# Side-chain substitutions in a minibinder against a Rhizobium GCN5 N-acetyltransferase

This site on the GCN5 N-acetyltransferase from Rhizobium poses a problem of mixed chemistry. Aromatic and aliphatic side chains lie among acidic and basic ones, across helices, strands and loops. A binder must cover nonpolar surface while accommodating charges that are costly to remove from water.

Target sequence: MIDPLNFDCIFRPANNLDYDDLHRLLSSCWMETYGRQVSRKIVRRFTKEDCVGEHLRLFLNSMQVADVDGQVVGVINQIDDCITALNVAKEFRRNRIGFSLLHNAYMAGGTRLIVGAFNTPAIHFYERCGWRKSRRFFEDVCGAKVAAFLMVRD

Starting minibinder, 87 residues: GDDDELDRARRALLPKVERLARAKNSSPEQRAFFRFAARVLRDPKNLKLFRGARSLGEVLYRIAKRFSKAEGDDDEDEALRLLPRFV

The two are predicted to dock like this:
């Protein structure tokens, strides 16, 4: 993958030294998305229980990151054919980092993902990358039903 | 791998799954899954689920596929829905 002309971007496996950067990135992205879809009680519990930290303890060792000048600015997680997370720092979203992470996962066999139906920008991004809506679900988030799509790429 | 290393991973994962099985922010279907997963993890014969897994989350997904099949739903898309999803 060719880095943008203006900075070096390295795509590499996550490691334990990335923990703090990943915690900040995932927390910020969650607050921007699900944090606006759920009650303030759920947001407070999410933060108090350190749900991002718990997620990292389960998944960090399978994550791939985008590293710009020693800073983690993007992350993708893939388990078998399932992409379970894709997050890019707001300031870097127009620099093809998300496309590169997603493309590398696809080349490694990642062909399925779930995205909240509320997240129209992410859905449009996936569609531009050749993914299509396949199936609709409702997810329960602490008693609130949140619509989501399964998206696939052949 | 080393069976002691796999057993340490199982012992690390089991309490998390037991907590999730009782969690109010888990849906009834997720709680049923986590109860199933706890039963699987308590049985040392299932250490093979950890072989080749890069993360504890991968082990959970392997168990989710078993659970979905046992519920009469062999659609792997439904298994993905059972994982803890907050990011």

All structures and binding effects here are computed estimates that await experimental confirmation. Each mutant is made from, and compared with, the baseline, meaning the best design so far.

## Lysine 65 to arginine

The lysine 65 to arginine variant brings no predicted gain or loss, so the baseline stands. In binder helix 3, lysine forms a salt bridge with the target's Asp80. Arginine gives this up and sits near the target's like-charged Arg112, which suggests that the bridge contributes little.

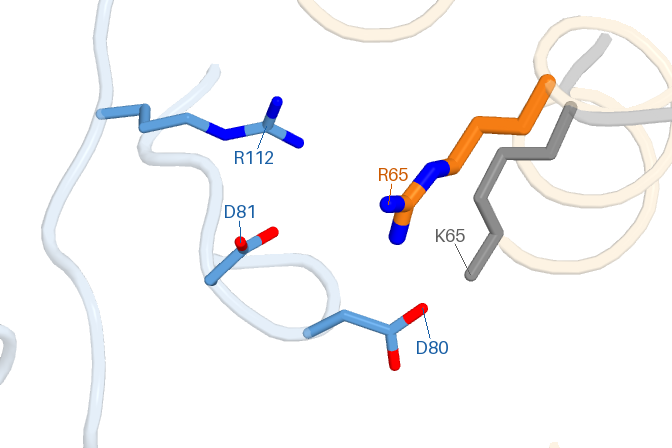
Lysine 65 (gray) to arginine (orange), with target residues Asp80, Asp81 and Arg112 in blue. Here and below, any dashes link polar atoms that lie close in one sampled model; some don't hold up in repeat predictions, and the text doesn't count them.

## Arginine 81 to aspartate

With arginine 81 to aspartate introduced, predicted affinity falls, and the mutant is dropped. Arginine, in binder helix 4, rests against the target's Phe137, whereas aspartate only grazes that ring and nearby Glu139. Lost packing and repulsion between the carboxylates are plausible causes.

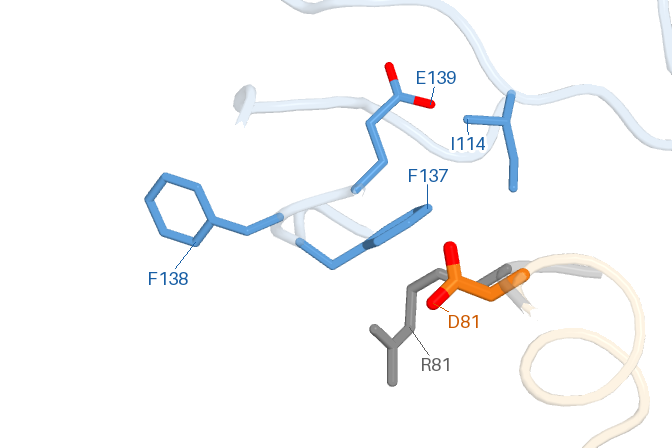
Arginine 81 to aspartate, with target residues Ile114, Phe137, Phe138 and Glu139.

## Leucine 80 to phenylalanine

Carrying leucine 80 to phenylalanine, the binder is predicted to bind far better and becomes the baseline. From helix 4, leucine contacts the target's Cys82 and Ile114. Phenylalanine keeps these partners and also reaches Arg112, Leu113 and Leu150, while binder Arg85 gains contact with target Thr84. The larger ring probably fills this mostly nonpolar patch of strands more completely.

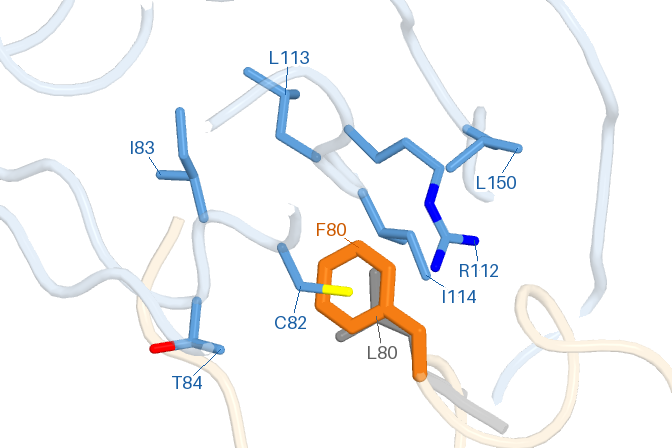
Leucine 80 to phenylalanine, with target residues including Cys82, Arg112, Leu113, Ile114 and Leu150.

## Lysine 16 to isoleucine

For lysine 16 to isoleucine, binding is expected to rise, and the substitution joins the baseline. Both side chains extend from helix 1 to the target's Glu54 and Leu58, but only lysine forms a salt bridge with Glu54. A nonpolar neighbor for Leu58 may be worth more than that charge pair.

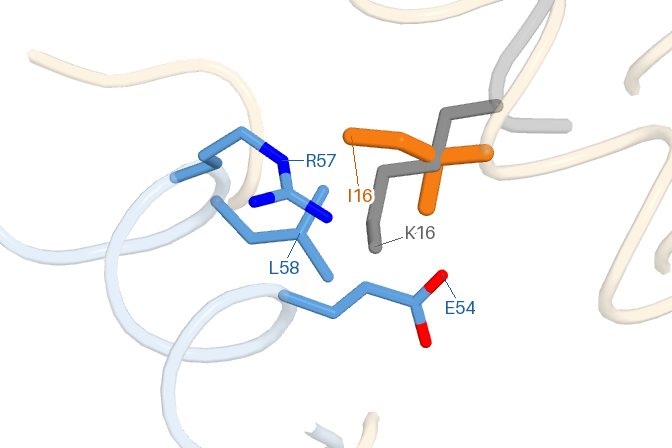
Lysine 16 to isoleucine, with target residues Glu54, Arg57 and Leu58.

## Arginine 81 to valine

The arginine 81 to valine variant is dropped, as it is predicted to bind worse. Valine still meets the target's Phe137 but loses arginine's hydrogen bond to the Phe138 backbone. Nearby contacts also shift, with binder Phe86 leaving target Phe46. Valine branches close to the backbone and suits helices poorly, so it may unsettle the end of helix 4.

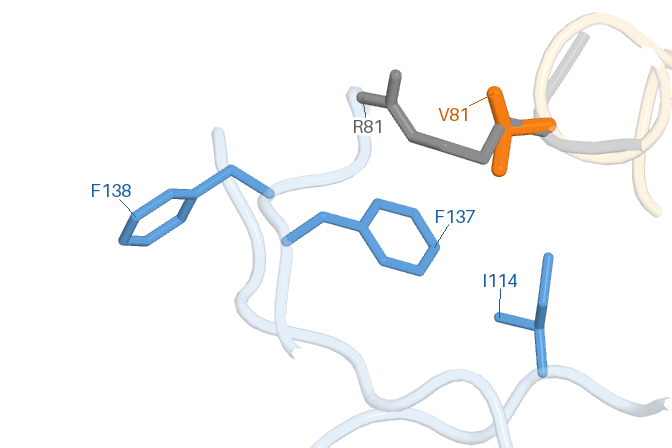
Arginine 81 to valine, with target residues Ile114, Phe137 and Phe138.

## Glutamate 76 to aspartate

With glutamate 76 to aspartate introduced, computed affinity holds steady, and glutamate stays. This helix 4 residue still hydrogen-bonds through its backbone to the target's Arg112. The shorter side chain loses the salt bridge to that arginine but also escapes the like charge of target Asp81, so the effects may cancel.

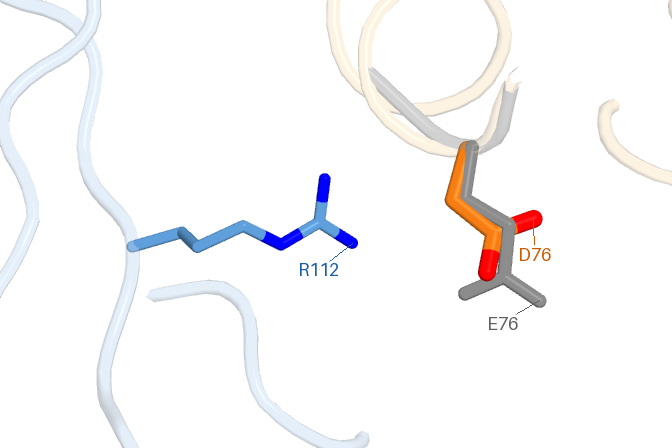
Glutamate 76 to aspartate, with target residue Arg112.

## Arginine 19 to lysine

Carrying arginine 19 to lysine, the binder is predicted to match the baseline, which is retained. Arginine in helix 1 pairs with the target's Glu49 and Glu54, and lysine with Glu54 alone. The bridge to Glu49 appears dispensable.

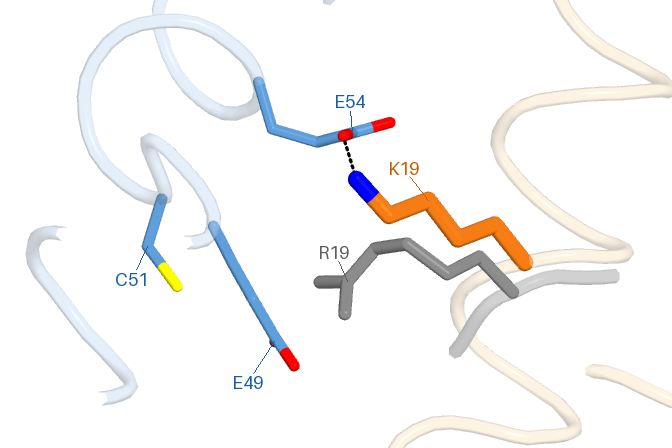
Arginine 19 to lysine, with target residues Glu49, Cys51 and Glu54.

## Arginine 81 to serine

For arginine 81 to serine, binding is expected to hold, leaving the baseline unchanged. Like valine, serine keeps contact with the target's Phe137 and loses the bond to the Phe138 backbone. That loss alone therefore cannot explain the earlier setbacks here, and valine's shape and aspartate's charge are likelier causes.

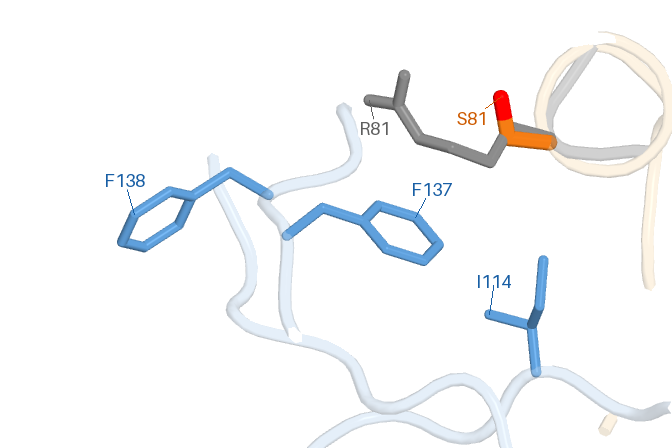
Arginine 81 to serine, with target residues Ile114, Phe137 and Phe138.

## Asparagine 25 to histidine

The asparagine 25 to histidine variant shows neither gain nor loss in predicted binding and is set aside. Asparagine, in a binder loop, lies against the target's Arg45 and Cys142. Histidine trades Arg45 for Cys51 and adds hydrogen bonds to the target's Glu49 and Glu54. These bonds may only repay the cost of displacing water.

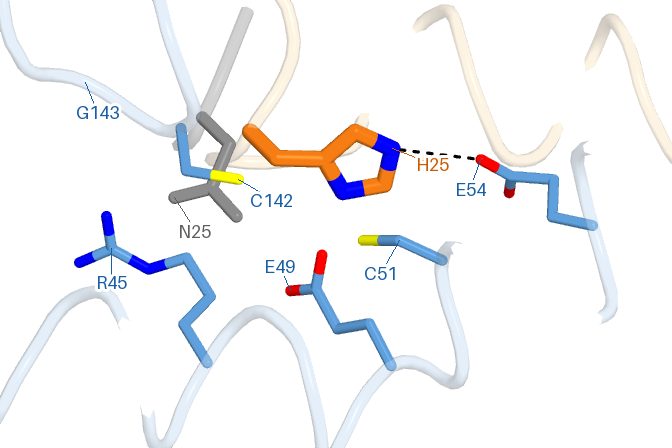
Asparagine 25 to histidine, with target residues including Arg45, Glu49, Cys51, Glu54 and Cys142.

## Arginine 54 to lysine

With arginine 54 to lysine introduced, modelled affinity is about the same, so arginine remains. It reaches from a binder loop to hydrogen-bond with the backbone of target Gln78, while lysine merely brushes the target's Asn61 and Ser62. The bond seems to add little.

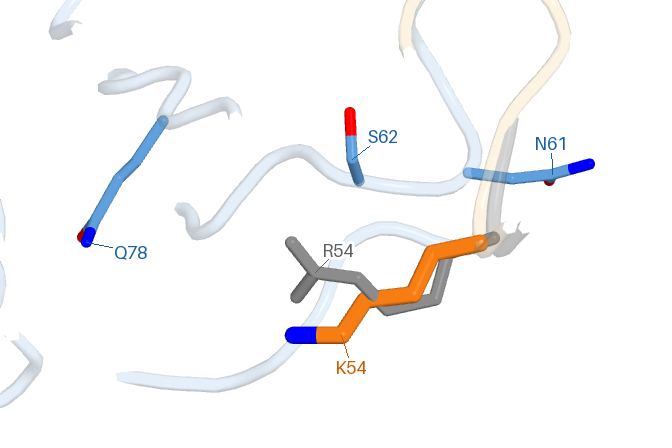
Arginine 54 to lysine, with target residues Asn61, Ser62 and Gln78.

## Glutamate 78 to valine

Carrying glutamate 78 to valine, the binder is expected to bind like the baseline, and the substitution is not kept. Glutamate in helix 4 forms a salt bridge with the target's Arg135, whereas valine finds no lasting partner. Binder Asp75 also pairs with Arg135 in the starting design, so this bridge may be redundant.

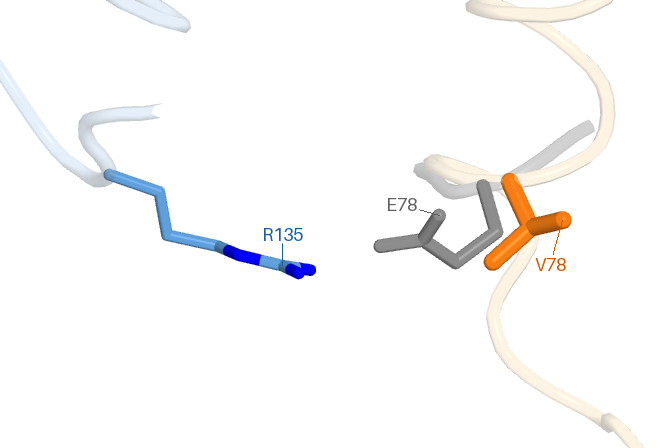
Glutamate 78 to valine, with target residue Arg135.

## Phenylalanine 80 to alanine

For phenylalanine 80 to alanine, binding is expected to fall, so phenylalanine stays. Its ring spans the target's Cys82, Ile83, Arg112, Leu113, Ile114 and Leu150, while alanine's methyl group scarcely reaches Cys82 and Ile114. Binder Glu76 and Arg81, also in helix 4, lose hydrogen bonds to the target. This supports the inference that the patch needs nonpolar bulk.

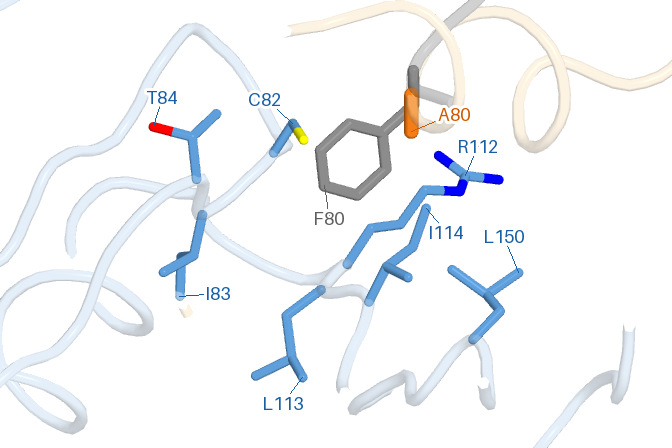
Phenylalanine 80 to alanine, with target residues including Cys82, Ile83, Arg112, Ile114 and Leu150.

## Asparagine 25 to serine

The asparagine 25 to serine variant is a keeper: it is predicted to bind better and becomes the baseline. Serine preserves the contacts with the target's Arg45 and Cys142 and hydrogen-bonds to Glu49 through both side chain and backbone. The backbone of binder Lys24 now bonds to Glu49 too. Histidine also reaches Glu49 without benefit, so the gain may come from a small side chain letting the loop's backbone settle against the target.

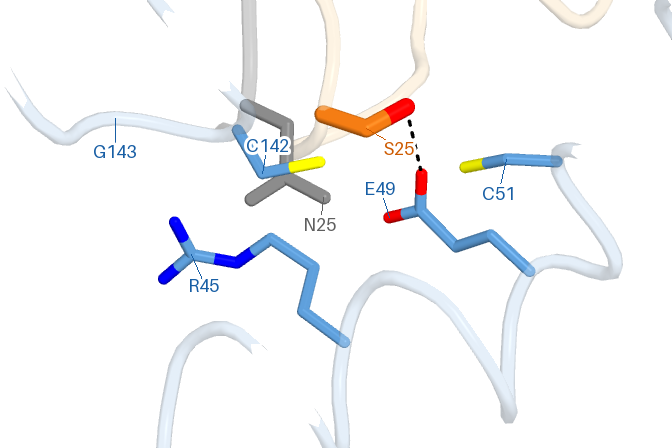
Asparagine 25 to serine, with target residues including Arg45, Glu49 and Cys142.

## Arginine 85 to threonine

With arginine 85 to threonine introduced, predicted affinity stays level, and the baseline stands. In the binder's C-terminal loop, arginine touches the target's Thr84 and Ile114 and forms a salt bridge with Glu139. Threonine retains only Thr84, suggesting that neither length nor positive charge is essential.

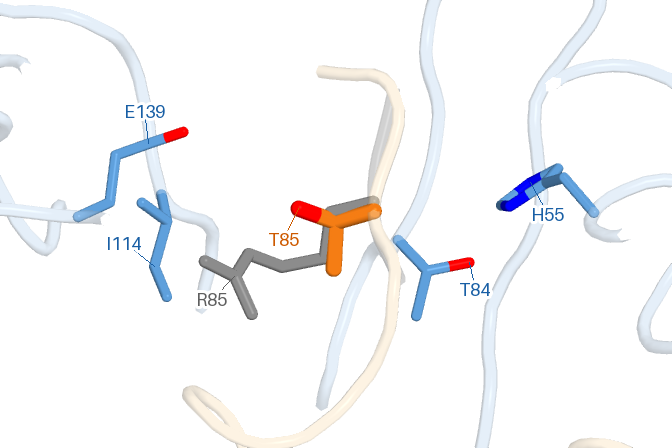
Arginine 85 to threonine, with target residues His55, Thr84, Ile114 and Glu139.

## Arginine 85 to aspartate

Carrying arginine 85 to aspartate, the binder is predicted to bind worse than the baseline and is discarded. Aspartate makes only glancing contact with the target's His55 and Thr84, and binder Tyr61, Asp77 and Phe80 each lose some packing. Threonine does without the salt bridge, so the penalty more likely reflects looser packing or a negative charge in the region of target Glu139.

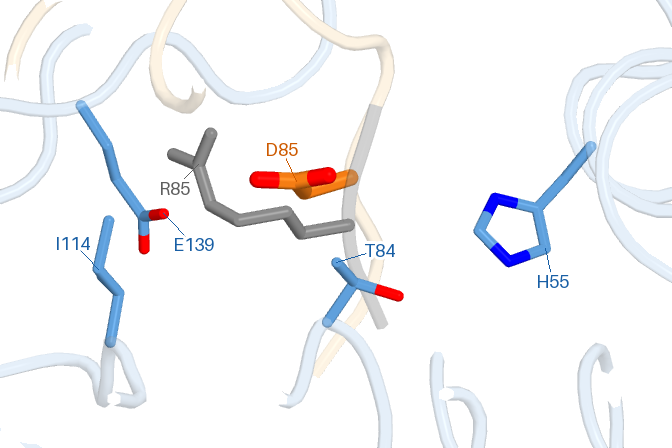
Arginine 85 to aspartate, with target residues His55, Thr84, Ile114 and Glu139.

## Phenylalanine 86 to tyrosine

For phenylalanine 86 to tyrosine, binding is expected to hold, and phenylalanine is retained. This loop residue nestles among the target's Leu26, Trp30, Phe46, Val52, His55 and Ala85, with its backbone bonded to Thr84, Leu86 and Asn87. Tyrosine lies against only the target's Phe46 and Cys51. The contacts do not explain why so large a change is tolerated.

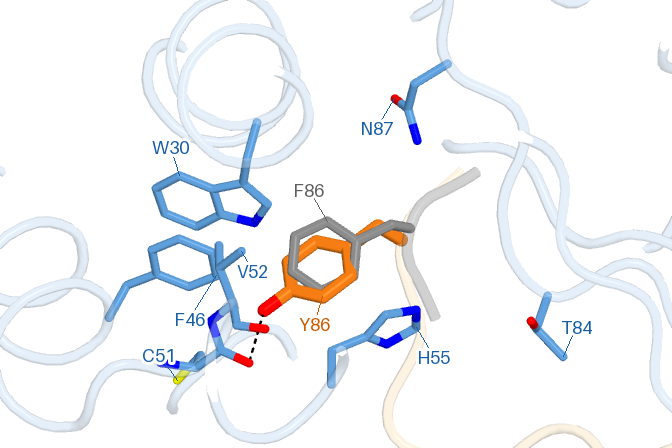
Phenylalanine 86 to tyrosine, with target residues including Trp30, Phe46, Cys51, Val52 and His55.

## The resulting design

The best design combines leucine 80 to phenylalanine, lysine 16 to isoleucine and asparagine 25 to serine. It is predicted to bind far better than the start, and its interface is modelled with confidence.

Final sequence: GDDDELDRARRALLPIVERLARAKSSSPEQRAFFRFAARVLRDPKNLKLFRGARSLGEVLYRIAKRFSKAEGDDDEDEAFRLLPRFV

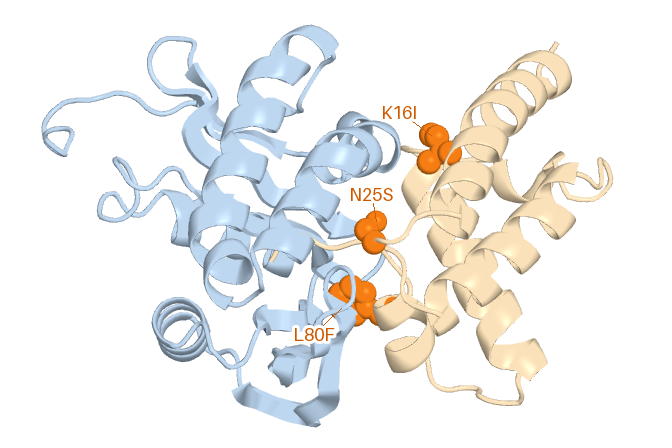
The whole final complex, with the target in pale blue, the binder in pale orange and the side chains that differ from the start as orange spheres.

## What this target wants from a binder

Above all, the predictions favor a large nonpolar side chain at binder position 80, where phenylalanine covers the target's strands around Cys82, Ile114 and Leu150. They also favor nonpolar isoleucine at position 16, beside target Leu58, and small, polar serine at position 25, where the loop bonds to target Glu49.

Binder Phe86 is extensively engaged, though tyrosine serves about as well. Helix 3 also carries part of the modelled interface, with Leu56 and Gly57 bonded to the backbone of target Leu58 and Tyr61 against target Ile79, but these positions are untested.

Individual polar contacts from binder positions 19, 54, 65, 76 and 78 appear negotiable. Position 81 accepts arginine or serine, and position 85 arginine or threonine. The predictions argue against aspartate at either of these, valine at 81, and shrinking the side chain at 80.